# Nanobody recognition of a carboxypeptidase regulatory-like domain

A protein face built from β-strands and proline-containing loops poses a mixed chemical problem. A binder must cover its nonpolar side chains without leaving nearby charges and backbone groups deprived of both water and hydrogen-bond partners. The face examined here belonged to a carboxypeptidase regulatory-like domain-containing protein from unclassified Roseateles, and the binder was a nanobody (VHH). All structures and changes in binding were predicted computationally, and none was confirmed by measurement.

Target sequence: MRQNAAILALALMPMTVHAKCGELTYLLEGQIEDRSGRPAAGALVGASWMEGGQPAGPAIAVADRAGRYRLSVQFRPNDDMPLQGEACADRLDRVGVVAYLGRQRSTPIQVSISGIRQQLPKLRIDGASVSP

Starting nanobody: EVQLQASGGGLVQAGGSLRLSCAASGSVLWLPGVAWYRQSPGKERELVAKSYLGDTKYADSVKGRFTISNDAAKNTVDLQMNSLKPEDTAVYYCNAVAWDVEGRSIGRESVWGQGTQVTVSS

In silico complex, binder last:
Amino acid sequence: MRQNAAILALALMPMTVHAKCGELTYLLEGQIEDRSGRPAAGALVGASWMEGGQPAGPAIAVADRAGRYRLSVQFRPNDDMPLQGEACADRLDRVGVVAYLGRQRSTPIQVSISGIRQQLPKLRIDGASVSP
Amino acid sequence: EVQLQASGGGLVQAGGSLRLSCAASGSVLWLPGVAWYRQSPGKERELVAKSYLGDTKYADSVKGRFTISNDAAKNTVDLQMNSLKPEDTAVYYCNAVAWDVEGRSIGRESVWGQGTQVTVSS
């Protein structure tokens, strides 16, 4: 009787290698204006989020001449790949976003995320200058 | 270089209140996250409260008595401490996740400043 084959089969059957859920790319779009309501061409936008209870980011984009930007957030779920038939549950749920140009910035905002592609609220660079 | 400074400590009788502030100096764009720690004599530094993107957590020993508020628009974070007890006596420190004005992230770096002494007399 091959005790080695029976013992090895039982010892190996409960062990699984858990793959991590793959990265998700979110496309967040919006517009940046200056204090006068004109497009803030060349302004930067930065986003922060959370992955597995830990700070994540930044993602950074630059506004075009019309003040429009496309911000790509590569989100790494913290979950192992679920068992058969289930989708990965961990999702990007919120981002903190701030726009800036030179020493001026917008008021940072938090935005709830509900889809892979989303339009963000308009940002205005009219806040206090960043302190030296 | 970003520096954090905790302030607002002092001597207070048990049952009293204090409000601590954490101010960032230097070229800080914004503070998405902050944490308050304290260190009592002869003990290790312990987490008191933290906030990141609106999520807050408190140590059990201060829950219901301490309130953290994060005002990202003003780059300030306060810790309101009510119903103070002698065991709250400690040096209090703030630590932050910060972005600088050049768009560089200091997001996972622990940035420690000087603490502020809180002394609660019975």
């Amino acid at each position: 009787m091959r005790q080695n084959a029976a013992i090895l089969a039982l010892a190996l059957m409960p062990m699984t290698v858990h793959a991590k859920c793959g990265e998700l790319t979110y496309l967040l779009e919006g517009q940046i204006e200056d204090r006068s309501g004109r497009p803030a061409a060349g302004a930067l936008v930065g986003a922060s989020w959370m992955e597995g209870g830990q700070p994540a980011g930044p993602a950074i984009a630059v506004a075009d001449r019309a003040g429009r930007y496309r911000l790509s957030v590569q989100f790494r779920p913290n979950d192992d790949m679920p068992l058969q038939g289930e989708a990965c549950a961990d999702r990007l749920d919120r981002v903190g976003v701030v726009a800036y140009l030179g020493r001026q910035r917008s008021t940072p905002i938090q935005v709830s995320i509900s889809g892979i592609r989303q339009q963000l609220p308009k940002l205005r660079i009219d806040g206090a200058s960043v302190s030296p | 270089e970003v520096q954090l400074q905790a302030s607002g400590g002092g001597l207070v009788q048990a049952g009293g209140s204090l409000r601590l502030s954490c101010a960032a100096s230097g070229s800080v764009l914004w503070l998405p996250g902050v944490a308050w720690y304290r260190q009592s004599p002869g003990k290790e530094r312990e987490l008191v409260a933290k906030s990141y993107l609106g999520d807050t957590k408190y140590a059990d020993s201060v829950k219901g008595r301490f309130t953290i508020s994060n005002d990202a628009a003003k780059n300030t974070v306060d810790l309101q401490m009510n119903s103070l007890k002698p065991e709250d006596t400690a040096v209090y420190y703030c630590n932050a996740v910060a972005w600088d004005v050049e768009g560089r992230s200091i997001g996972r770096e622990s940035v420690w400043g000087q603490g502020t002494q809180v002394t609660v007399s019975s």

Residues were numbered sequentially along each chain, not by an antibody scheme. In the starting model, all three complementarity-determining regions (CDRs) met the target. Leu29 and Trp30 of CDR1 lay around target Val98, while Tyr52, Leu53 and Asp55 of CDR2 engaged target Trp49, Met50 and Arg94. CDR3 ran along the target loop bearing Pro55 and Pro58. Each round tested one mutation against the working design, meaning the best sequence found up to that point.

## CDR3 and the approach of CDR1 to the target's tail

Round 1 introduced S110D in CDR3, where the serine had no persistent contact with the target. It was weaker binding that was predicted for this mutation. The variant could not be placed reliably on the target, and the contacts offered no explanation.

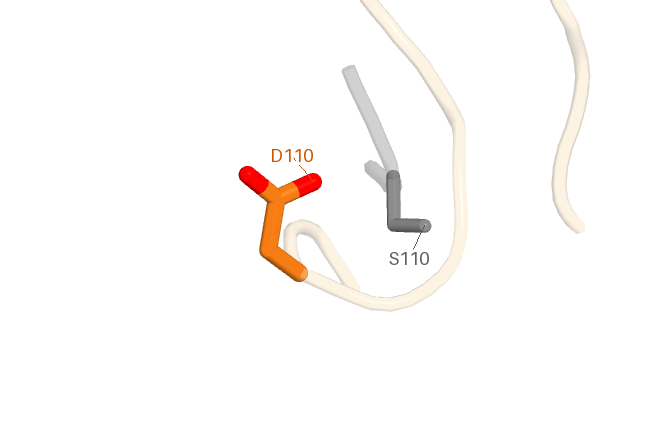
S110D is overlaid on the earlier pose, with the old side chain gray and the new one orange; target residues, blue in close-ups, are too distant to appear here. The close-ups each come from a single predicted structure, whose polar contacts are dashed; the description keeps to bonds found in a majority of the models.

Round 2 tested G26V in CDR1, replacing a glycine whose backbone was hydrogen-bonded to that of target Pro132. The mutation made predicted binding weaker, and no dependable pose emerged. Glycine can adopt backbone angles that β-branched valine resists, so the loop may have been strained.

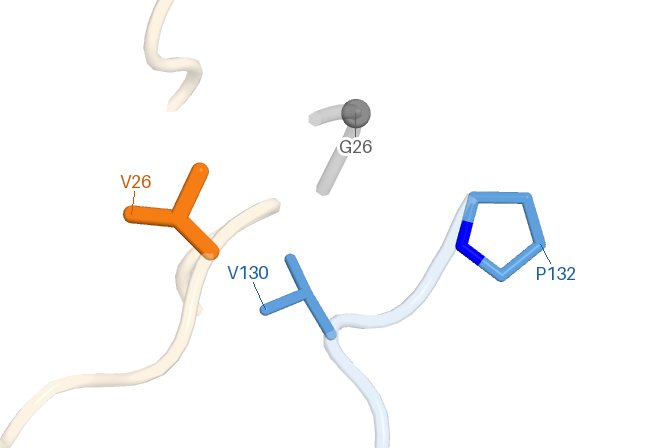
G26V is overlaid on the earlier pose beside target Val130 and Pro132.

In round 3, G26L exchanged the same glycine, the partner of target Pro132, for leucine. This change within CDR1 was predicted to disfavor binding. The binder's placement was again uncertain, suggesting that a hydrophobic side chain fitted poorly even when it branched farther from the backbone.

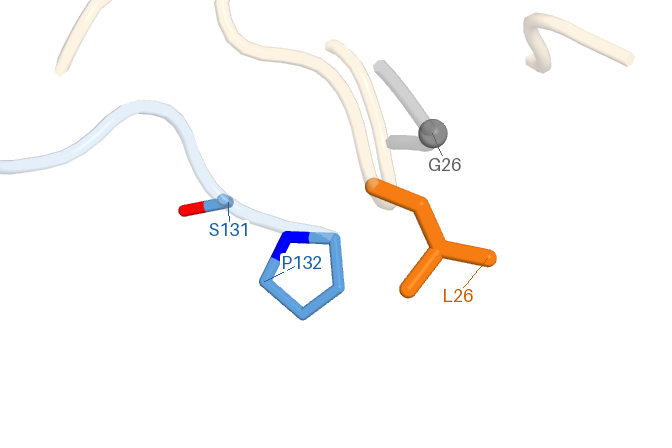
G26L is overlaid on the earlier pose beside target Ser131 and Pro132.

Round 4 applied S105D to a CDR3 serine that rested against target Pro58. For this variant, the computed strength of binding shrank. No trustworthy complex was obtained, but a carboxylate beside a proline ring would plausibly lose water without gaining a countercharge.

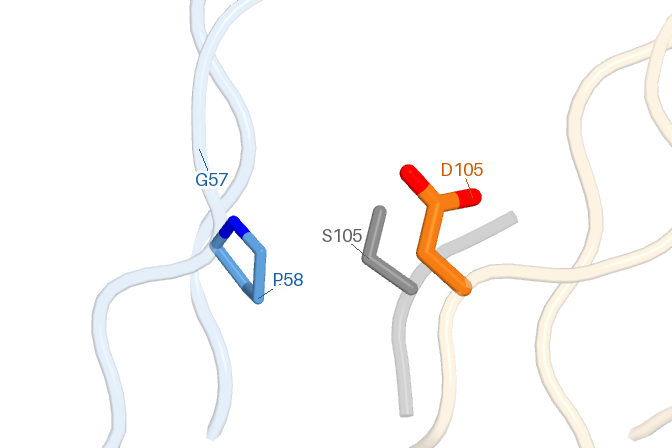
S105D is overlaid on the earlier pose with target Gly57 and Pro58.

Round 5 examined G103R, at a CDR3 glycine that only grazed target Ile60 and Tyr100. Here the prediction was that binding improved, and G103R entered the working design. The arginine itself found no steady partner. However, binder Trp99 now lay against target Ile60 and binder Val101 against target Tyr100, while Trp99 gave up its hydrogen bond and packing with target Ser48. Replacing a flexible glycine may have settled CDR3 into a shape that presented its hydrophobic residues better.

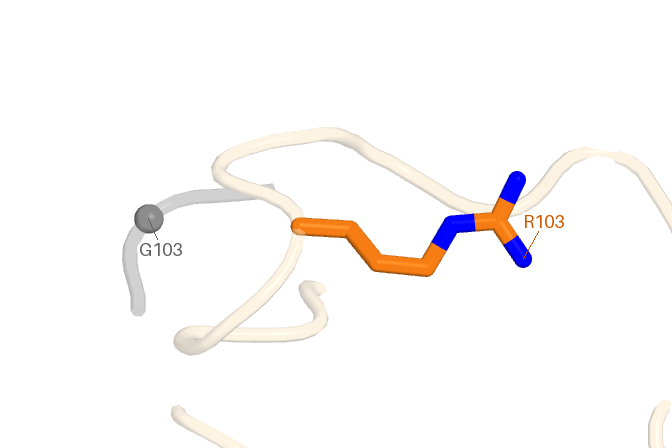
G103R is shown with the old binder laid onto the new pose and no target residue near enough to draw.

## The charged periphery of CDR2 and CDR3

Round 6 reversed a charge in CDR2 with K57D, at a lysine that had no lasting contact with the target. The mutation made modelled binding weaker and left the pose unresolved. No direct interaction accounted for this, although longer-range electrostatics may have contributed.

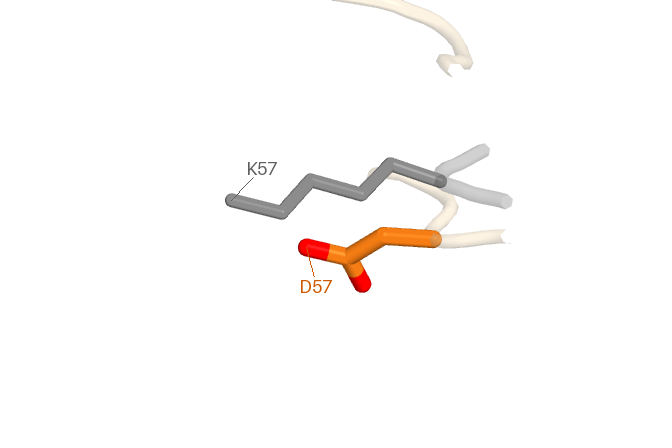
K57D is shown with no target residue within drawing distance.

Round 7 made the opposite reversal, E102R, at a CDR3 glutamate that also lacked a stable target partner. This mutation was computed to disfavor binding, even though the new arginine lay against target Pro132. Repulsion from nearby arginines, including the binder's own Arg103, may have outweighed the added contact.

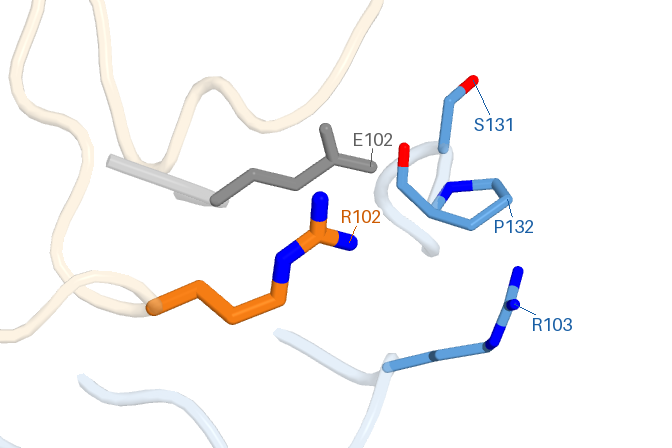
E102R is shown with the target's Arg103, Ser131 and Pro132.

## CDR1 and CDR2 along the tail and strands

Round 8 tested G26R, at a glycine that by now only brushed target Ser131 and Pro132. For this variant, predicted binding strength fell sharply, and no reliable pose was found. A long, positively charged side chain appeared ill suited to this part of the loop.

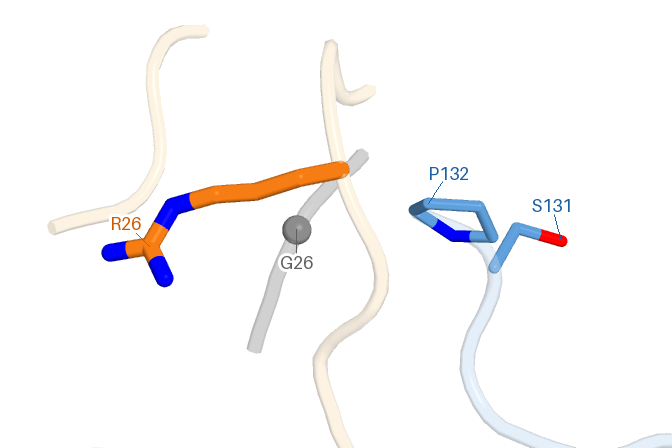
G26R is overlaid on the earlier pose beside target Ser131 and Pro132.

Round 9 introduced L29D. The leucine had nestled against target Val98, Tyr100 and Arg105, with a hydrogen bond from its backbone to that arginine. It was a large loss of binding that the model predicted, with no credible placement of the variant. Although aspartate could in principle pair with arginine, this patch probably needed the nonpolar cover that leucine had supplied.

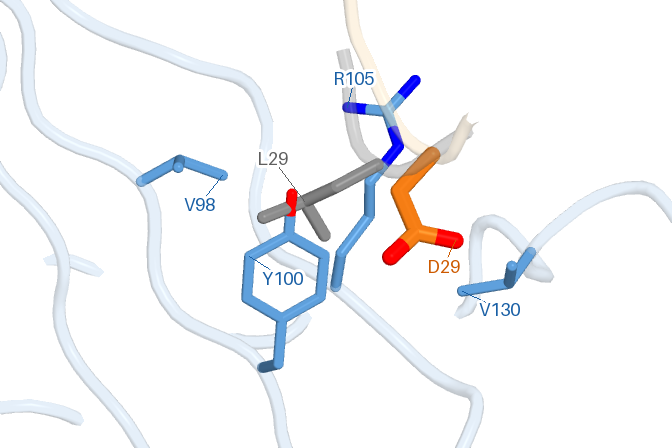
L29D is shown with target Val98, Tyr100, Arg105 and Val130.

In round 10, G26K put lysine in place of the glycine lying lightly against target Ser131 and Pro132. The mutation made predicted binding weaker, and the geometry of the complex remained uncertain. The penalty was milder than with arginine, but was likewise consistent with a site unsuited to long cationic residues.

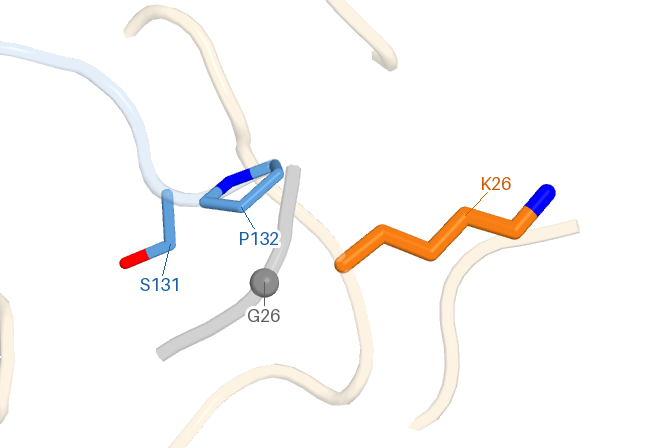
G26K is shown beside target Ser131 and Pro132.

Round 11 applied D55I to the CDR2 aspartate that lay against target Arg94 and formed a salt bridge with it. This change within the binding region was predicted to disfavor binding strongly. The variant had no well-defined pose. Isoleucine cannot compensate a guanidinium charge, so loss of the ion pair was the likely cause.

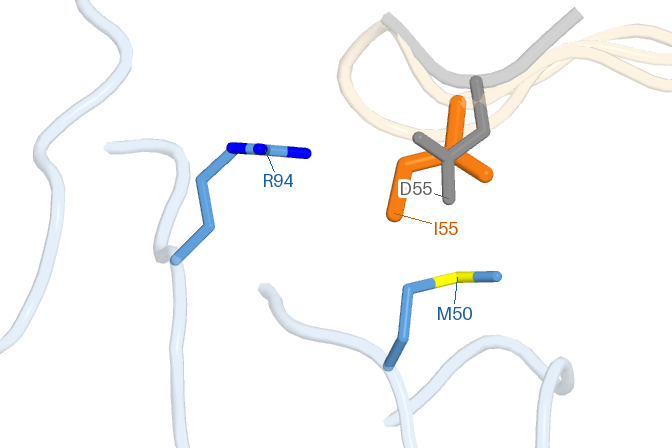
D55I is shown with target Met50 and Arg94.

Round 12 repeated G26V, now in the presence of G103R, with the glycine only skimming target Ser131 and Pro132. For this variant, the expected strength of binding shrank greatly, and the binder again could not be positioned with confidence. The altered CDR3 had evidently done nothing to make valine acceptable in CDR1.

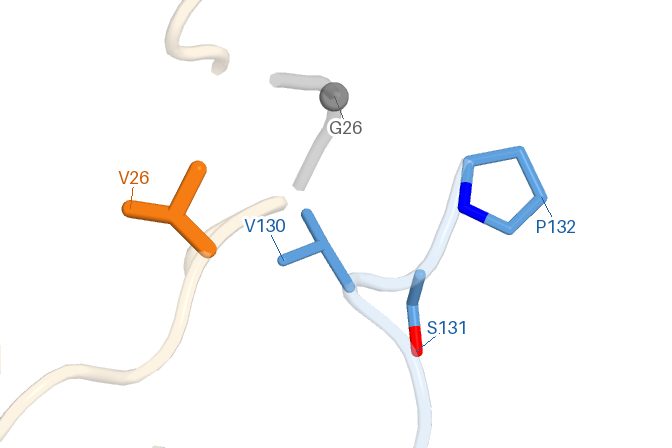
G26V is overlaid on the earlier pose with target Val130, Ser131 and Pro132.

Round 13 shortened a CDR2 side chain with L53V. The leucine had leaned on target Trp49 while its backbone hydrogen-bonded to target Arg94 and Gln110. The predicted consequence was that binding worsened. The pose shifted, the valine made only marginal contact with target Gln110, and binder Val101 came away from target Tyr100. Leucine's reach therefore seemed to help seat the whole nanobody, with effects extending to CDR3.

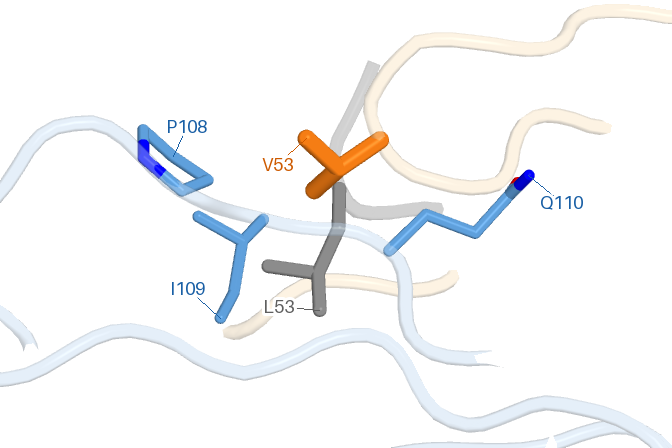
L53V is shown with the old binder laid onto the new pose, near target Pro108, Ile109 and Gln110.

## CDR3 and CDR1 around the proline-bearing loops

Round 14 tested D100F, at a CDR3 aspartate with no sustained target contact. The mutation made predicted binding much stronger and joined G103R in the working design. The phenylalanine did not engage the target steadily either. Instead, contacts gathered around target Ser48: binder Trp30 and Trp99 closed against it and binder Tyr52 formed a hydrogen bond to it, while Trp99 left target Ile60. The benefit was probably indirect, arising from a change in CDR3 conformation or the removal of an unhelpful charge.

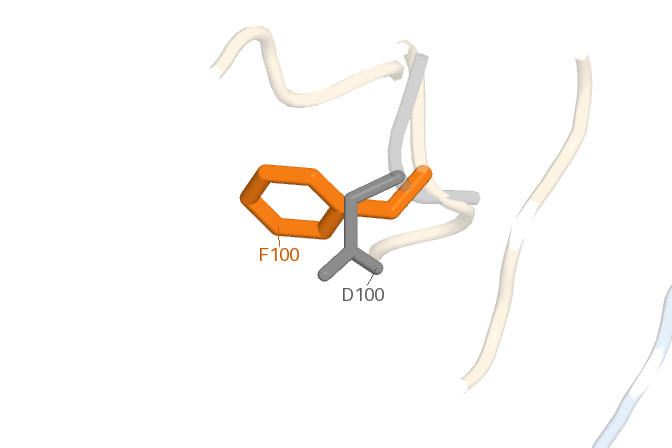
D100F is shown with no target residue close enough to appear.

Round 15 introduced V97F, enlarging a CDR3 valine that sat against target Pro55. Within this part of the binding region, phenylalanine was predicted to disfavor binding heavily. The ring held no steady target contact, binder Arg108 lost both its packing and its hydrogen bond with target Pro55, and binder Val101 separated from target Val130. The aromatic group was probably too bulky for the base of CDR3 and disturbed the loop as a whole.

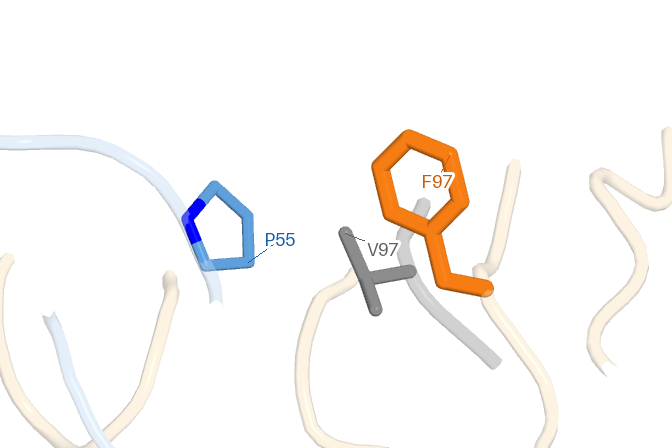
V97F is shown beside target Pro55.

Round 16 examined G26D, with the glycine still in glancing contact with target Ser131 and Pro132. For this variant, the computed strength of binding grew, and the mutation was carried forward. Asp26 formed a backbone-to-backbone hydrogen bond with target Ser131, and the backbone of binder Ala73 regained a bond to target Arg105. In exchange, binder Val97 and Arg108 loosened their packing against target Pro55, as did binder Val101 against target Val130.

Aspartate is short and tolerates some glycine-like backbone angles, which may explain why it differed from valine, leucine, arginine and lysine. Its negative charge may also have helped, although no salt bridge appeared. The other substitutions had been tested without D100F, so the comparison was imperfect.

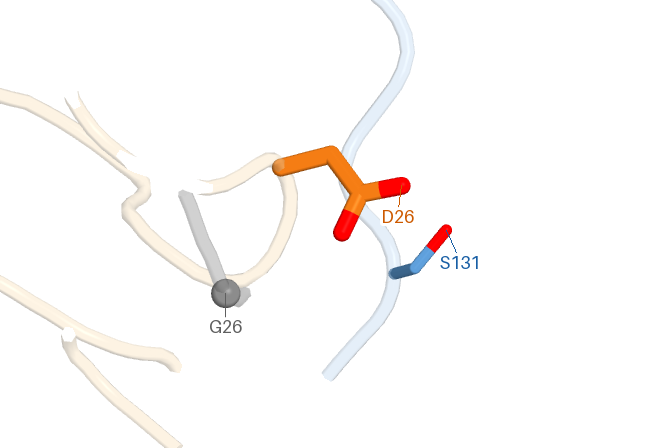
G26D is shown with the old binder laid onto the new pose, beside target Ser131.

Round 17 applied V97L to the valine that now scarcely reached target Pro55. Here the prediction was that binding held about level, and the working design kept valine. Leucine restored close contact with the proline to no evident advantage, suggesting that the position accommodated a somewhat larger aliphatic group more readily than a rigid aromatic ring.

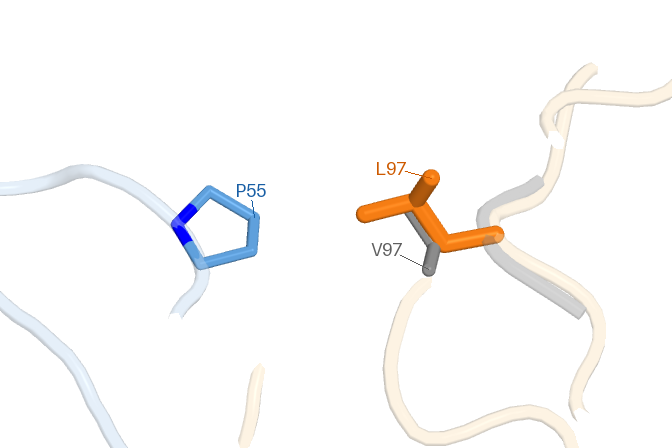
V97L is shown beside target Pro55.

Round 18 tested R108N, at a CDR3 arginine that hydrogen-bonded to the backbone of target Pro55 and Gly57. The mutation made predicted binding essentially no different and was not retained. Asparagine kept only the bond to Gly57, implying that neither the positive charge nor the bond to Pro55 was essential in this design.

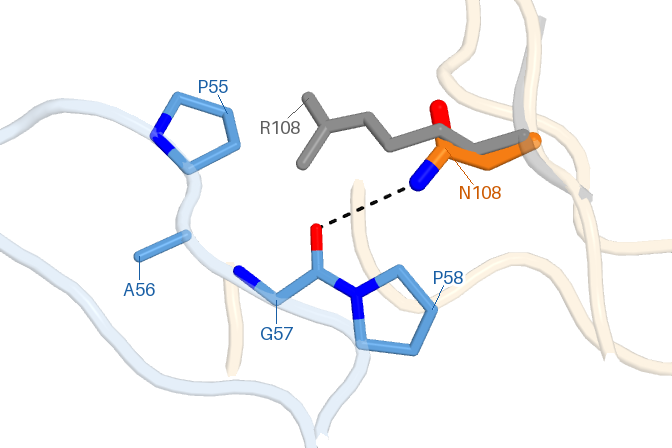
R108N is shown with target Pro55, Ala56, Gly57 and Pro58.

## The assembled interface

The best design overall was G26D+D100F+G103R, which was predicted to bind far better than the starting nanobody and had a confidently modelled interface.

Final nanobody: EVQLQASGGGLVQAGGSLRLSCAASDSVLWLPGVAWYRQSPGKERELVAKSYLGDTKYADSVKGRFTISNDAAKNTVDLQMNSLKPEDTAVYYCNAVAWFVERRSIGRESVWGQGTQVTVSS

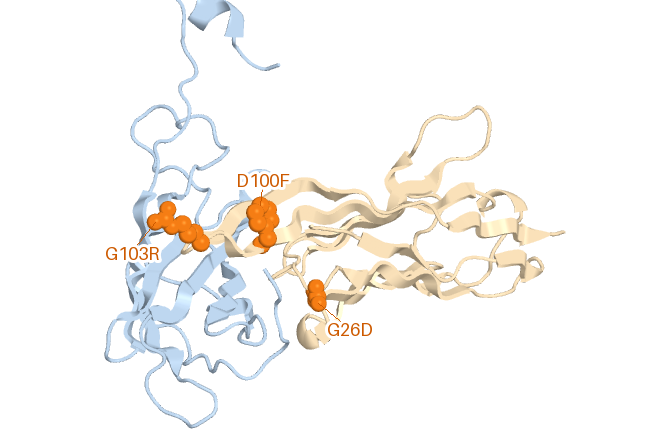
The whole final complex is shown with the target pale blue, the binder pale orange and the side chains that differ from the start as orange spheres.

The predictions favored a binder that covered the target's strands with nonpolar side chains and paired a carboxylate with target Arg94. The most direct evidence concerned three binder positions: a hydrophobic Leu29 over target Val98, Tyr100 and Arg105, the full reach of Leu53 beside target Trp49, and an acidic Asp55 for the salt bridge. The binder's aromatic Trp30 and Trp99 covered target Ser48 and Val98, and its Tyr52 lay over target Met50, Gln54 and Pro55. Binder Val101 and Ile106 extended the nonpolar surface, while framework residues Ala72, Ala73 and Asn75 hydrogen-bonded to target Arg105. These further positions were never mutated, so their roles were inferred from the modelled structure alone.

Around this core, the predictions favored aspartate at binder position 26, phenylalanine at 100 and arginine at 103, all of which appeared to act through the backbone or loop shape more than through side-chain contact. Position 97 accepted valine or leucine, and position 108 accepted arginine or asparagine as a hydrogen-bond donor. The models argued against branched hydrophobic or cationic residues at 26, phenylalanine at 97, arginine at 102, a shortened side chain at 53, loss of the acid at 55, and aspartate at 29, 57, 105 or 110.